User: The target is a pyridoxamine 5'-phosphate oxidase N-terminal domain-containing protein from Eubacteriales: MAKIPKEALDVLASPNTLKMLGTVNKAGIPNAAIIATAGAVDEETIVFAELAVKKTKENLLDNKRFTLTVLAPTGEGYQIKGTFQEFQERGPVADAISEKVFAMLKKEIRAAGIGKAEEVYSVSLKNPGAKLA

The starting nanobody, numbered sequentially, is: QVQLAESGGGLVQAGGSLRLSCAASGRTISPFEMGWFRQAPGKERDFVAGILTILGWTYYADSVKGRFTITRDNYKNTLYLQMDSLKPEDTAVYYCKGSYLGKGLRSYYDVWGQGTLVTVSS

The predicted pose of the binder on its target:
């Protein structure tokens, strides 16, 4: 497991970022989903809402592999490669995200997805591809 | 253990502004959610503003929307409440709350500050 750098944690916690969750199916075909609800609860743990991500969910349950890519408007960007752990239908994080997603989007989520960071890379325009953790 | 301490309260005329701070000390764990609450004399403690810190999303009670702004400085572990266009009805003791994860992400505990008094005179 990797320790997510503070800079990446800060960008993940910013509301004005583009976030994308990458997964792969059994046949090796990639999928990418835009996901505004992805963030980190600590230096190792990624969370996201299960919302309109059916292919993503199928891929995660099949092989647990994902990437989370975040890009700030400044061009600062990070990619976290990780391993999916579980969906939690209840709990403080799941409930908080569900409440706020419903308030903002009038959409209900089924669960919060939980993943662990394995590697962290810069995808910033000025430092693309550097392994940070 | 995390401890929260509010500051910045005081006496201000209606229409004025005030900025509250809430500093976290002790253990350096991060909360998943923080907020401001207030309690006027003889009333229950009411929600004012919150931030879901893991996503940076902010939200407000209807009575303060457009007048109050919640922000957080991750480097200083400090939560702020900028209060503009203050009214006598905003007079209360203001409390900071942080919600912190327990093991396995399946439980949490709240930490409250001791409060700071804001008085808005007409």
């Amino acid at each position: 497991m990797a320790k997510i750098p503070k800079e990446a944690l800060d960008v993940l916690a910013s509301p004005n970022t583009l976030k994308m969750l990458g997964t792969v199916n059994k046949a090796g075909i990639p999928n990418a989903a835009i996901i505004a609800t992805a963030g980190a609860v600590d230096e190792e743990t990624i969370v996201f809402a299960e919302l309109a991500v059916k292919k993503t969910k199928e891929n995660l349950l099949d092989n647990k592999r994902f990437t989370l890519t975040v890009l700030a408007p400044t061009g600062e960007g990070y990619q976290i490669k990780g391993t999916f752990q579980e969906f939690q239908e209840r709990g403080p994080v799941a409930d908080a995200i569900s409440e706020k997603v419903f308030a903002m989007l009038k959409k209900e989520i089924r669960a919060a997805g939980i993943g662990k960071a394995e590697e962290v890379y810069s995808v910033s325009l000025k430092n693309p591809g550097a392994k940070l953790a | 253990q995390v401890q929260l301490a509010e500051s910045g309260g005081g006496l201000v005329q209606a229409g004025g502004s005030l900025r509250l701070s809430c500093a976290a000390s002790g253990r350096t764990i991060s909360p998943f959610e923080m907020g401001w609450f207030r309690q006027a004399p003889g009333k229950e403690r009411d929600f004012v503003a919150g931030i879901l810190t893991i996503l940076g999303w902010t939200y407000y009670a209807d009575s303060v929307k457009g007048r109050f702004t919640i922000t957080r400085d991750n480097y200083k572990n400090t939560l702020y409440l900028q209060m503009d266009s203050l009214k006598p009805e905003d007079t209360a003791v203001y409390y900071c709350k942080g919600s912190y994860l327990g093991k396995g992400l399946r439980s949490y505990y709240d930490v409250w500050g001791q409060g700071t008094l804001v008085t808005v005179s007409s």

Expert: All structures and binding effects here are computed estimates that only experiments could confirm.

User: How would you describe the impact of G56I with R106W on binding?

Expert: Strongly negative, as predicted. In the starting design, CDR2's G56 forms a backbone hydrogen bond with target A13, while CDR3's R106 makes a salt bridge with target E86 and rests against Q88. The variant has no reliable pose, so either bulky replacement could be responsible.

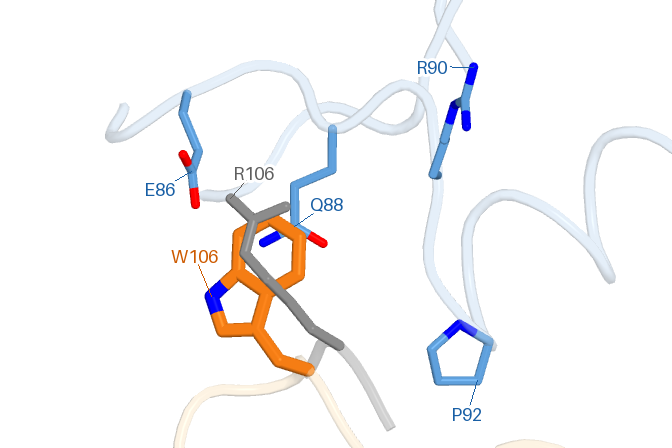
R106W near target E86 and Q88, with the old side chain gray, the new one orange and target residues blue. Each close-up shows one of several predicted models, with close polar atoms joined by dashes; the text follows the consensus of the predictions, so the two can differ.

User: Tell me plainly whether L55V with S107D helps or harms.

Expert: It harms predicted binding. In CDR2, L55 lies against target T37 and A38, whereas the shorter valine reaches only T37. Binder position 107 just grazes target P92 either way. Reduced packing or the added charge may contribute.

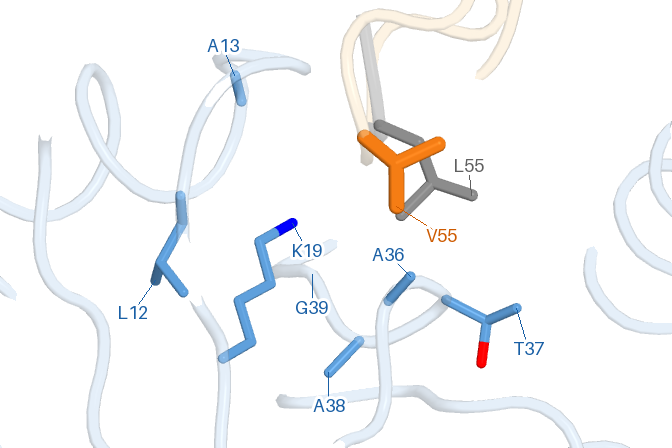
L55V beside target T37 and A38.

User: Does combining I54L, W57R, Y59F and R106G weaken binding?

Expert: Yes, greatly, by prediction. Binder I54 normally contacts target V41 and I97, W57 covers T37, K100, V101 and M104, and Y59 leans on K100. Arginine could suit that largely nonpolar surface poorly, but with R106 also gone and no dependable pose, the cause is unresolved.

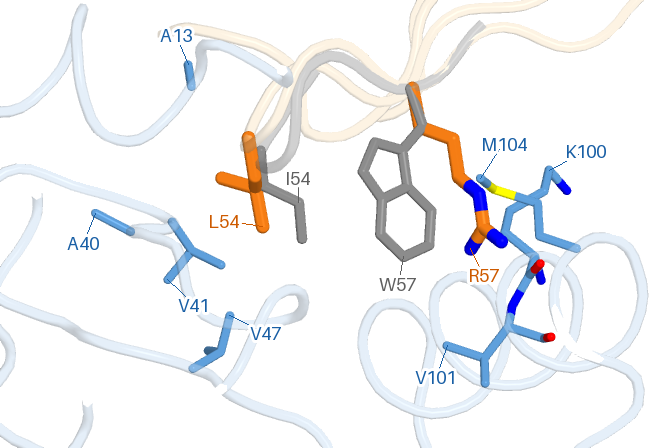
I54L and W57R laid onto the earlier pose, near target V41, K100 and M104.

User: Can I order L55M with Y59Q without worrying about losing binding?

Expert: No, predicted binding drops. Methionine keeps the contacts with target T37 and A38 and adds I97, but glutamine only brushes K100 and A103, lacking the ring that lay along K100. Binder E33 also ends up near target E99, which may cause repulsion.

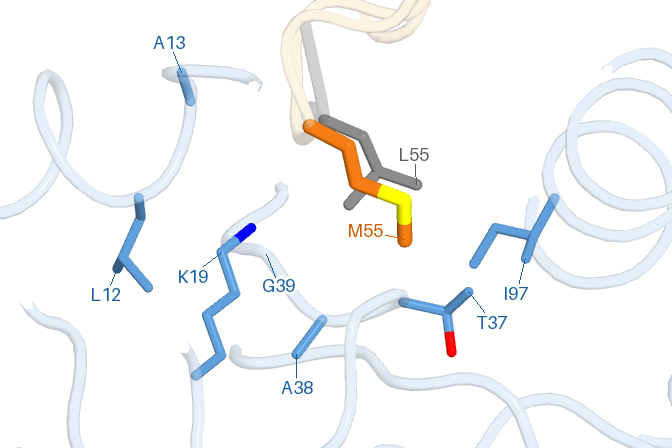
L55M near target T37, A38 and I97.

User: Would a variant with L55F, L101G, R106F and Y108L bind better or worse than the working design?

Expert: Worse, in the predictions. F55 adds target I97 and L108 adds V93, but glycine gives up the hold that CDR3's L101 has on target V41, P92 and V93. The salt bridge to target E86 and the backbone bond to A13 disappear too. Uncovering that hydrophobic patch is one plausible cost.

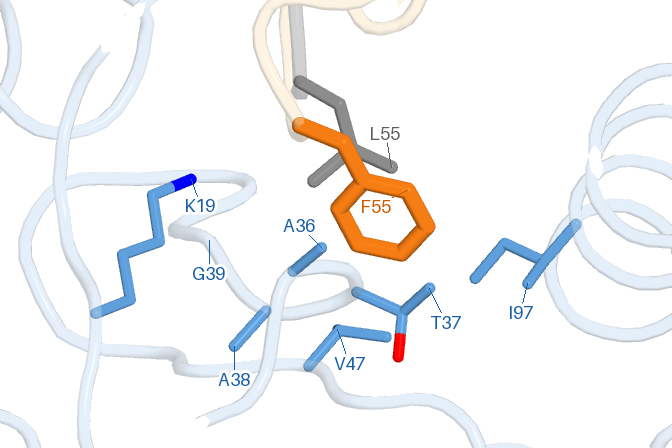
L55F beside target T37, A38 and I97.

User: Does L52F with G56F improve affinity?

Expert: No, predicted affinity falls sharply. CDR2's L52 sits against target I97 and K100, and G56 lies close enough to target A13 for their backbones to bond. Rings may crowd these sites, though the variant has no trustworthy pose to show it.

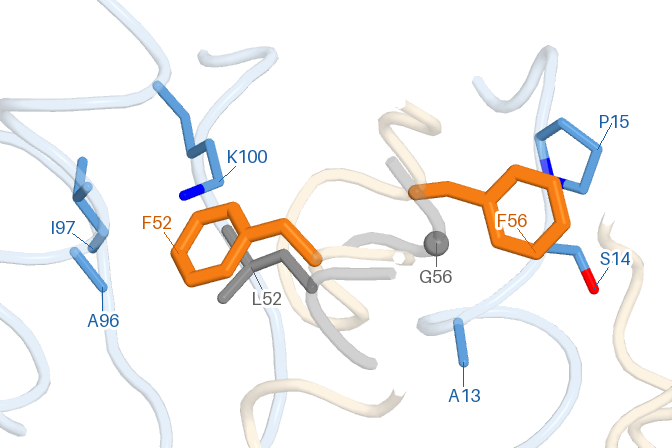
L52F and G56F near target A13, I97 and K100.

User: What is the impact of I54G, W57F, Y59E and L105Q together?

Expert: Negative, the predictions suggest. G54 gains a backbone hydrogen bond to target A40 but loses the packing on V41 and I97, and F57 misses V101. E59 forms a salt bridge with target K100 while approaching the like-charged E99. In CDR3, Q105 exchanges target V41 and I114 for T45 and V93. The polar gains may not repay the lost hydrophobic contact.

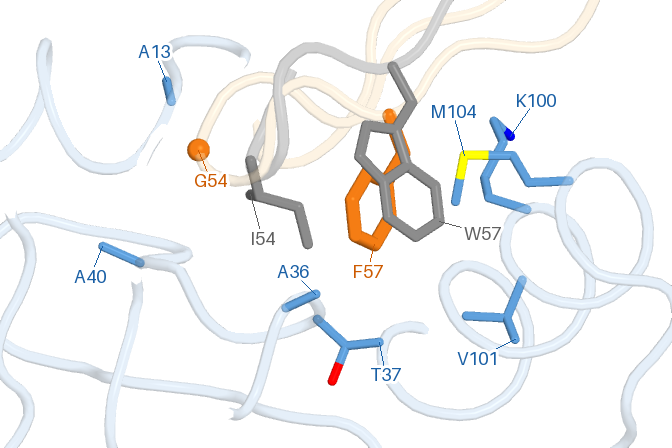
W57F and I54G near target T37, A40, K100 and M104.

User: Does L52M with R106T help or harm?

Expert: It harms predicted binding severely. Flexible methionine replaces the leucine against target I97 and K100, and threonine cannot form arginine's salt bridge with target E86. No convincing pose emerges to separate their effects.

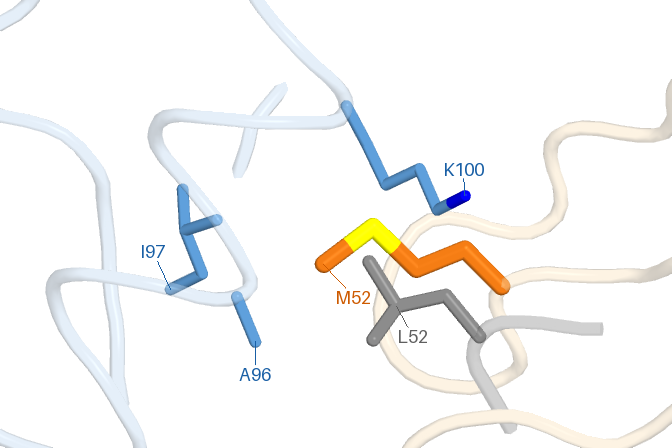
L52M beside target A96, I97 and K100.

User: Does F32V with S107W weaken binding?

Expert: Yes, the predicted loss is large. CDR1's F32 rests on target P92 and A96, while S107 only skims P92. Valine may cover too little of that helix, or tryptophan may not fit, but the variant's placement is too uncertain to tell.

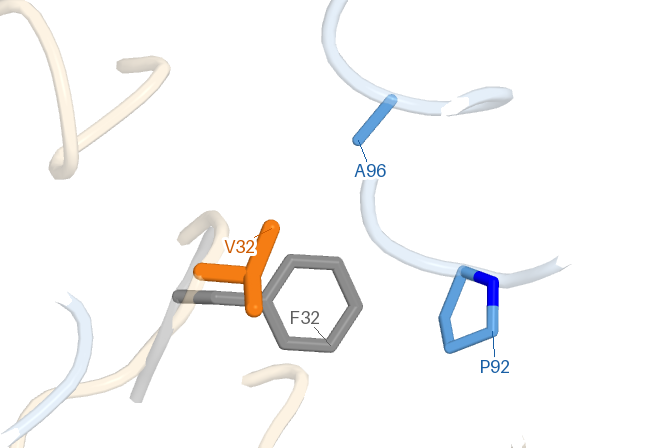
F32V near target P92 and A96.

User: Can I order L55F, L101F, G104F and R106H without losing binding?

Expert: Yes, predicted binding holds about steady, so the working design stays. F55 adds target I97 and a backbone hydrogen bond to K19, and F101 covers V41, V93 and A96. These may offset losing G104's hydrogen bond to target Q88, R106's salt bridge and G56's bond to A13. Unlike glycine, phenylalanine at 101 keeps the hydrophobic patch covered.

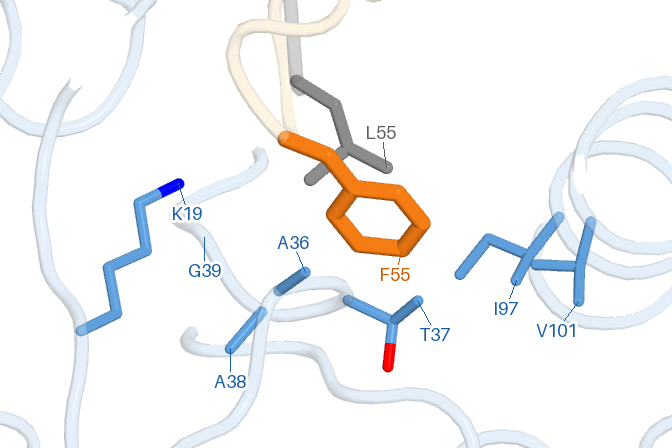
L55F near target K19, T37, A38 and I97.

User: Would T53A with L55V bind better or worse?

Expert: Worse, as modelled. Binder position 53 hardly meets target A13 with either residue, and V55 again keeps T37 but loses A38. Both variants containing L55V fall behind, which hints that valine suits this site poorly, though neither isolates it.

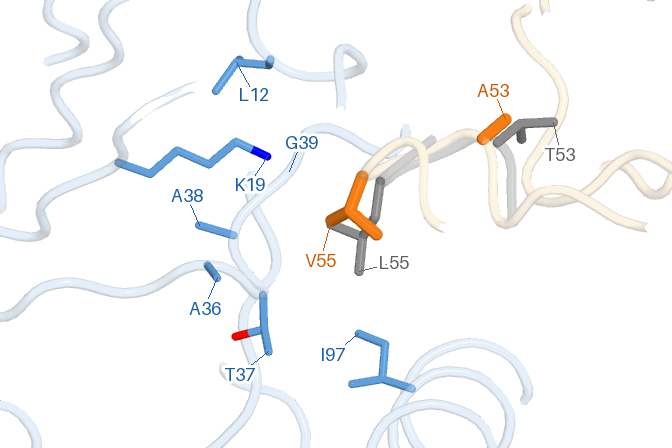
L55V and T53A, with target T37 and A38 nearby.

User: Does I54Y with Y108S improve affinity?

Expert: Yes, predicted affinity improves, and this becomes the working design. Y54 leaves target V41 and I97 for L9, A40 and D42, a mixed surface that may suit a ring with a polar tip. S108 still contacts target P92. Binder L105 gains target V93, while L55 loses A38, so that contact appears dispensable.

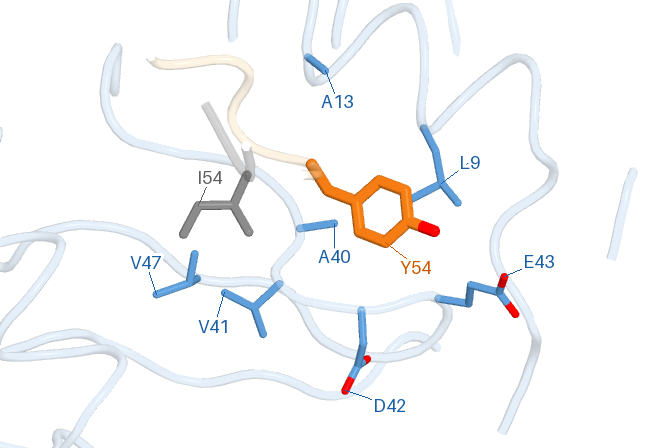
I54Y among target L9, A40, V41 and D42.

User: How do W57Y, K103E, G104S and L105Y together affect binding?

Expert: Positively, by prediction, and all four carry forward. The pose shifts, with Y57 lying on target E99 and A103 instead of tryptophan's broader patch around V101 and M104. Y105 keeps target I114, trades V93 for T45 and Q85, and makes a backbone hydrogen bond to Q88, which position 104 loses. E103 has no stable contact, like the lysine before it. In CDR1, T28 now reaches target K3, and I29 meets D42 and E44. The gain could come from this whole rearrangement.

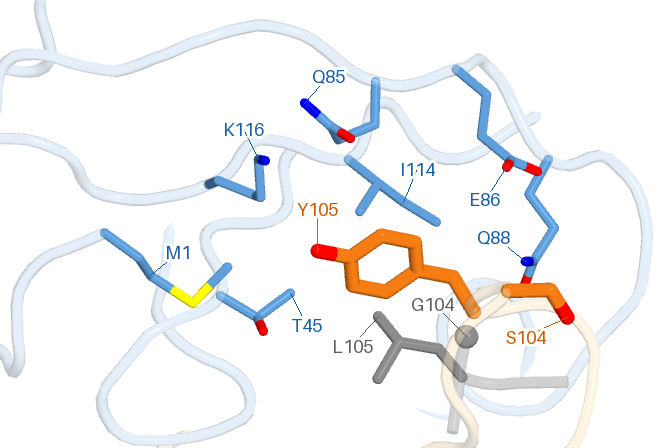
L105Y and G104S near target T45, E86, Q88 and I114.

User: Does T28K with Y54W help or harm?

Expert: It harms predicted binding. K28 loses threonine's backbone hydrogen bond to target K3. In the working design, Y54 hydrogen-bonds to target K6 and E43. Tryptophan instead settles among G39, V41, V47, V93 and I97 and bonds to T37's backbone. The pose shifts and CDR1 loses its contacts with target D42, E43 and E44, which may outweigh the new packing.

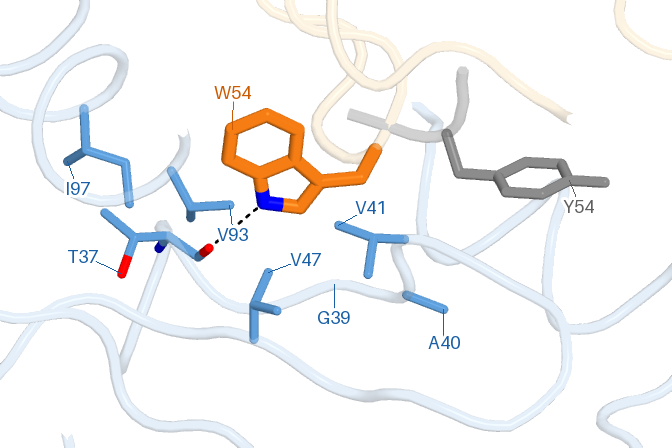
Y54W among target T37, V41, V47 and I97.

User: Does E33R with L52V weaken binding?

Expert: No, it strengthens predicted binding, and both substitutions are kept. Binder E33, originally paired with target K100, sits near the like-charged E99 in the working design. Arginine turns that into a salt bridge and also lies against target A96, which position 52 contacts before and after. Charge matching is a plausible explanation, though not isolated. S104 also gains a backbone bond to target Q88 and Y105 a hydrogen bond to D42, while T28 and I29 lose contacts.

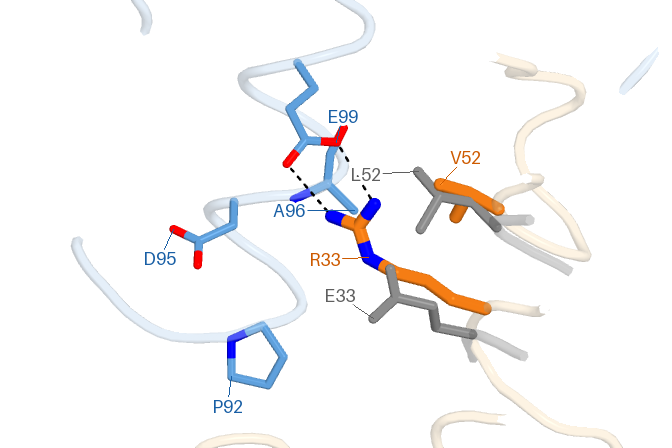
E33R and L52V near target A96 and E99.

User: Can I order S99A with R106T without losing binding?

Expert: Yes, predicted binding is about unchanged, and the working design stays. Binder position 99 has no lasting target contact either way. T106 gives up the salt bridge to target E86 and only grazes Q88, G91 and P92, so that bridge seems to add little here.

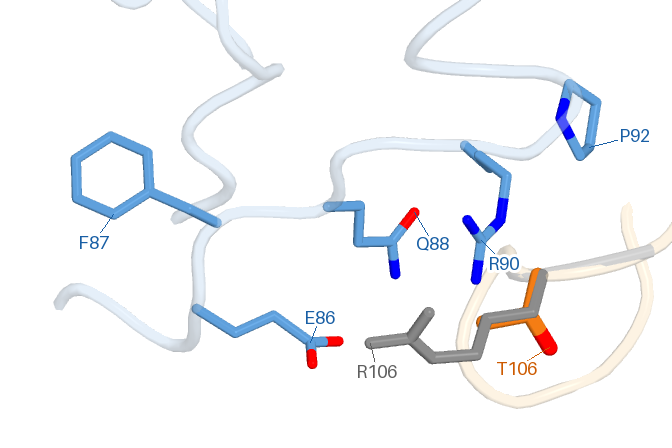
R106T near target E86, Q88 and P92.

User: Would V52L, Y105L, R106S and S108Y together bind better or worse?

Expert: Much worse, by prediction, with no credible pose. V52 contacts target A96 and S108 contacts P92, and both grow larger here. Y105 lies against target V41 and I114 and hydrogen-bonds to D42, T45 and K116, which leucine's side chain cannot do. Since R106 already looks replaceable, losing that tyrosine is a reasonable suspect, but unproven.

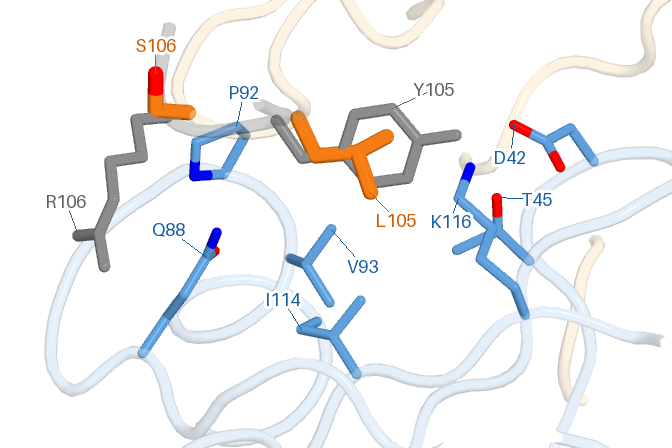
Y105L and R106S near target D42, T45, Q88 and K116.

User: Which design is best overall, and what does this target want?

Expert: The best carries E33R, L52V, I54Y, W57Y, K103E, G104S, L105Y and Y108S, and is predicted to bind far better than the start: QVQLAESGGGLVQAGGSLRLSCAASGRTISPFRMGWFRQAPGKERDFVAGIVTYLGYTYYADSVKGRFTITRDNYKNTLYLQMDSLKPEDTAVYYCKGSYLGESYRSSYDVWGQGTLVTVSS

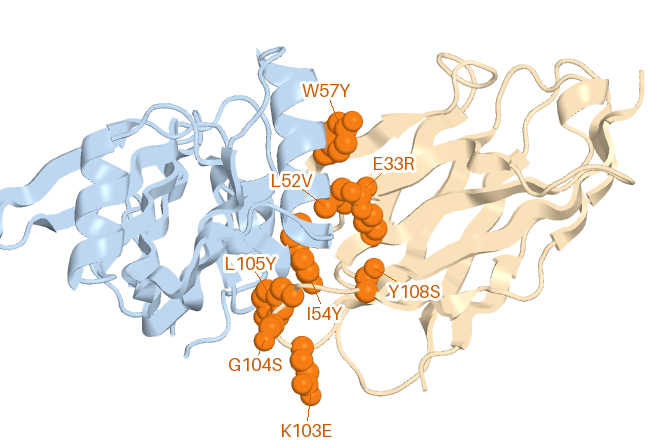
The final complex, with the target pale blue, the binder pale orange and side chains that differ from the start as orange spheres.

The predictions favor hydrophobic cover for the target's V41 and its helix around P92, V93, A96 and I97, supplied by binder F32, V52, L55 and L101. They favor tyrosines where nonpolar and polar surfaces meet: Y54 against target L9, A40 and D42, Y57 along E99, K100 and A103, and Y105 over V41 and I114, bonding to D42, T45 and K116. In the final pose, a positive side chain at binder position 33 complements target E99, while R106's salt bridge looks optional.

They disfavor variants with bulky residues at binder positions 52 or 56, valine at 32 or 55, glycine at 54 or 101, tryptophan at 54, or an acid facing target E99. Because every variant combines substitutions, these preferences remain inferences.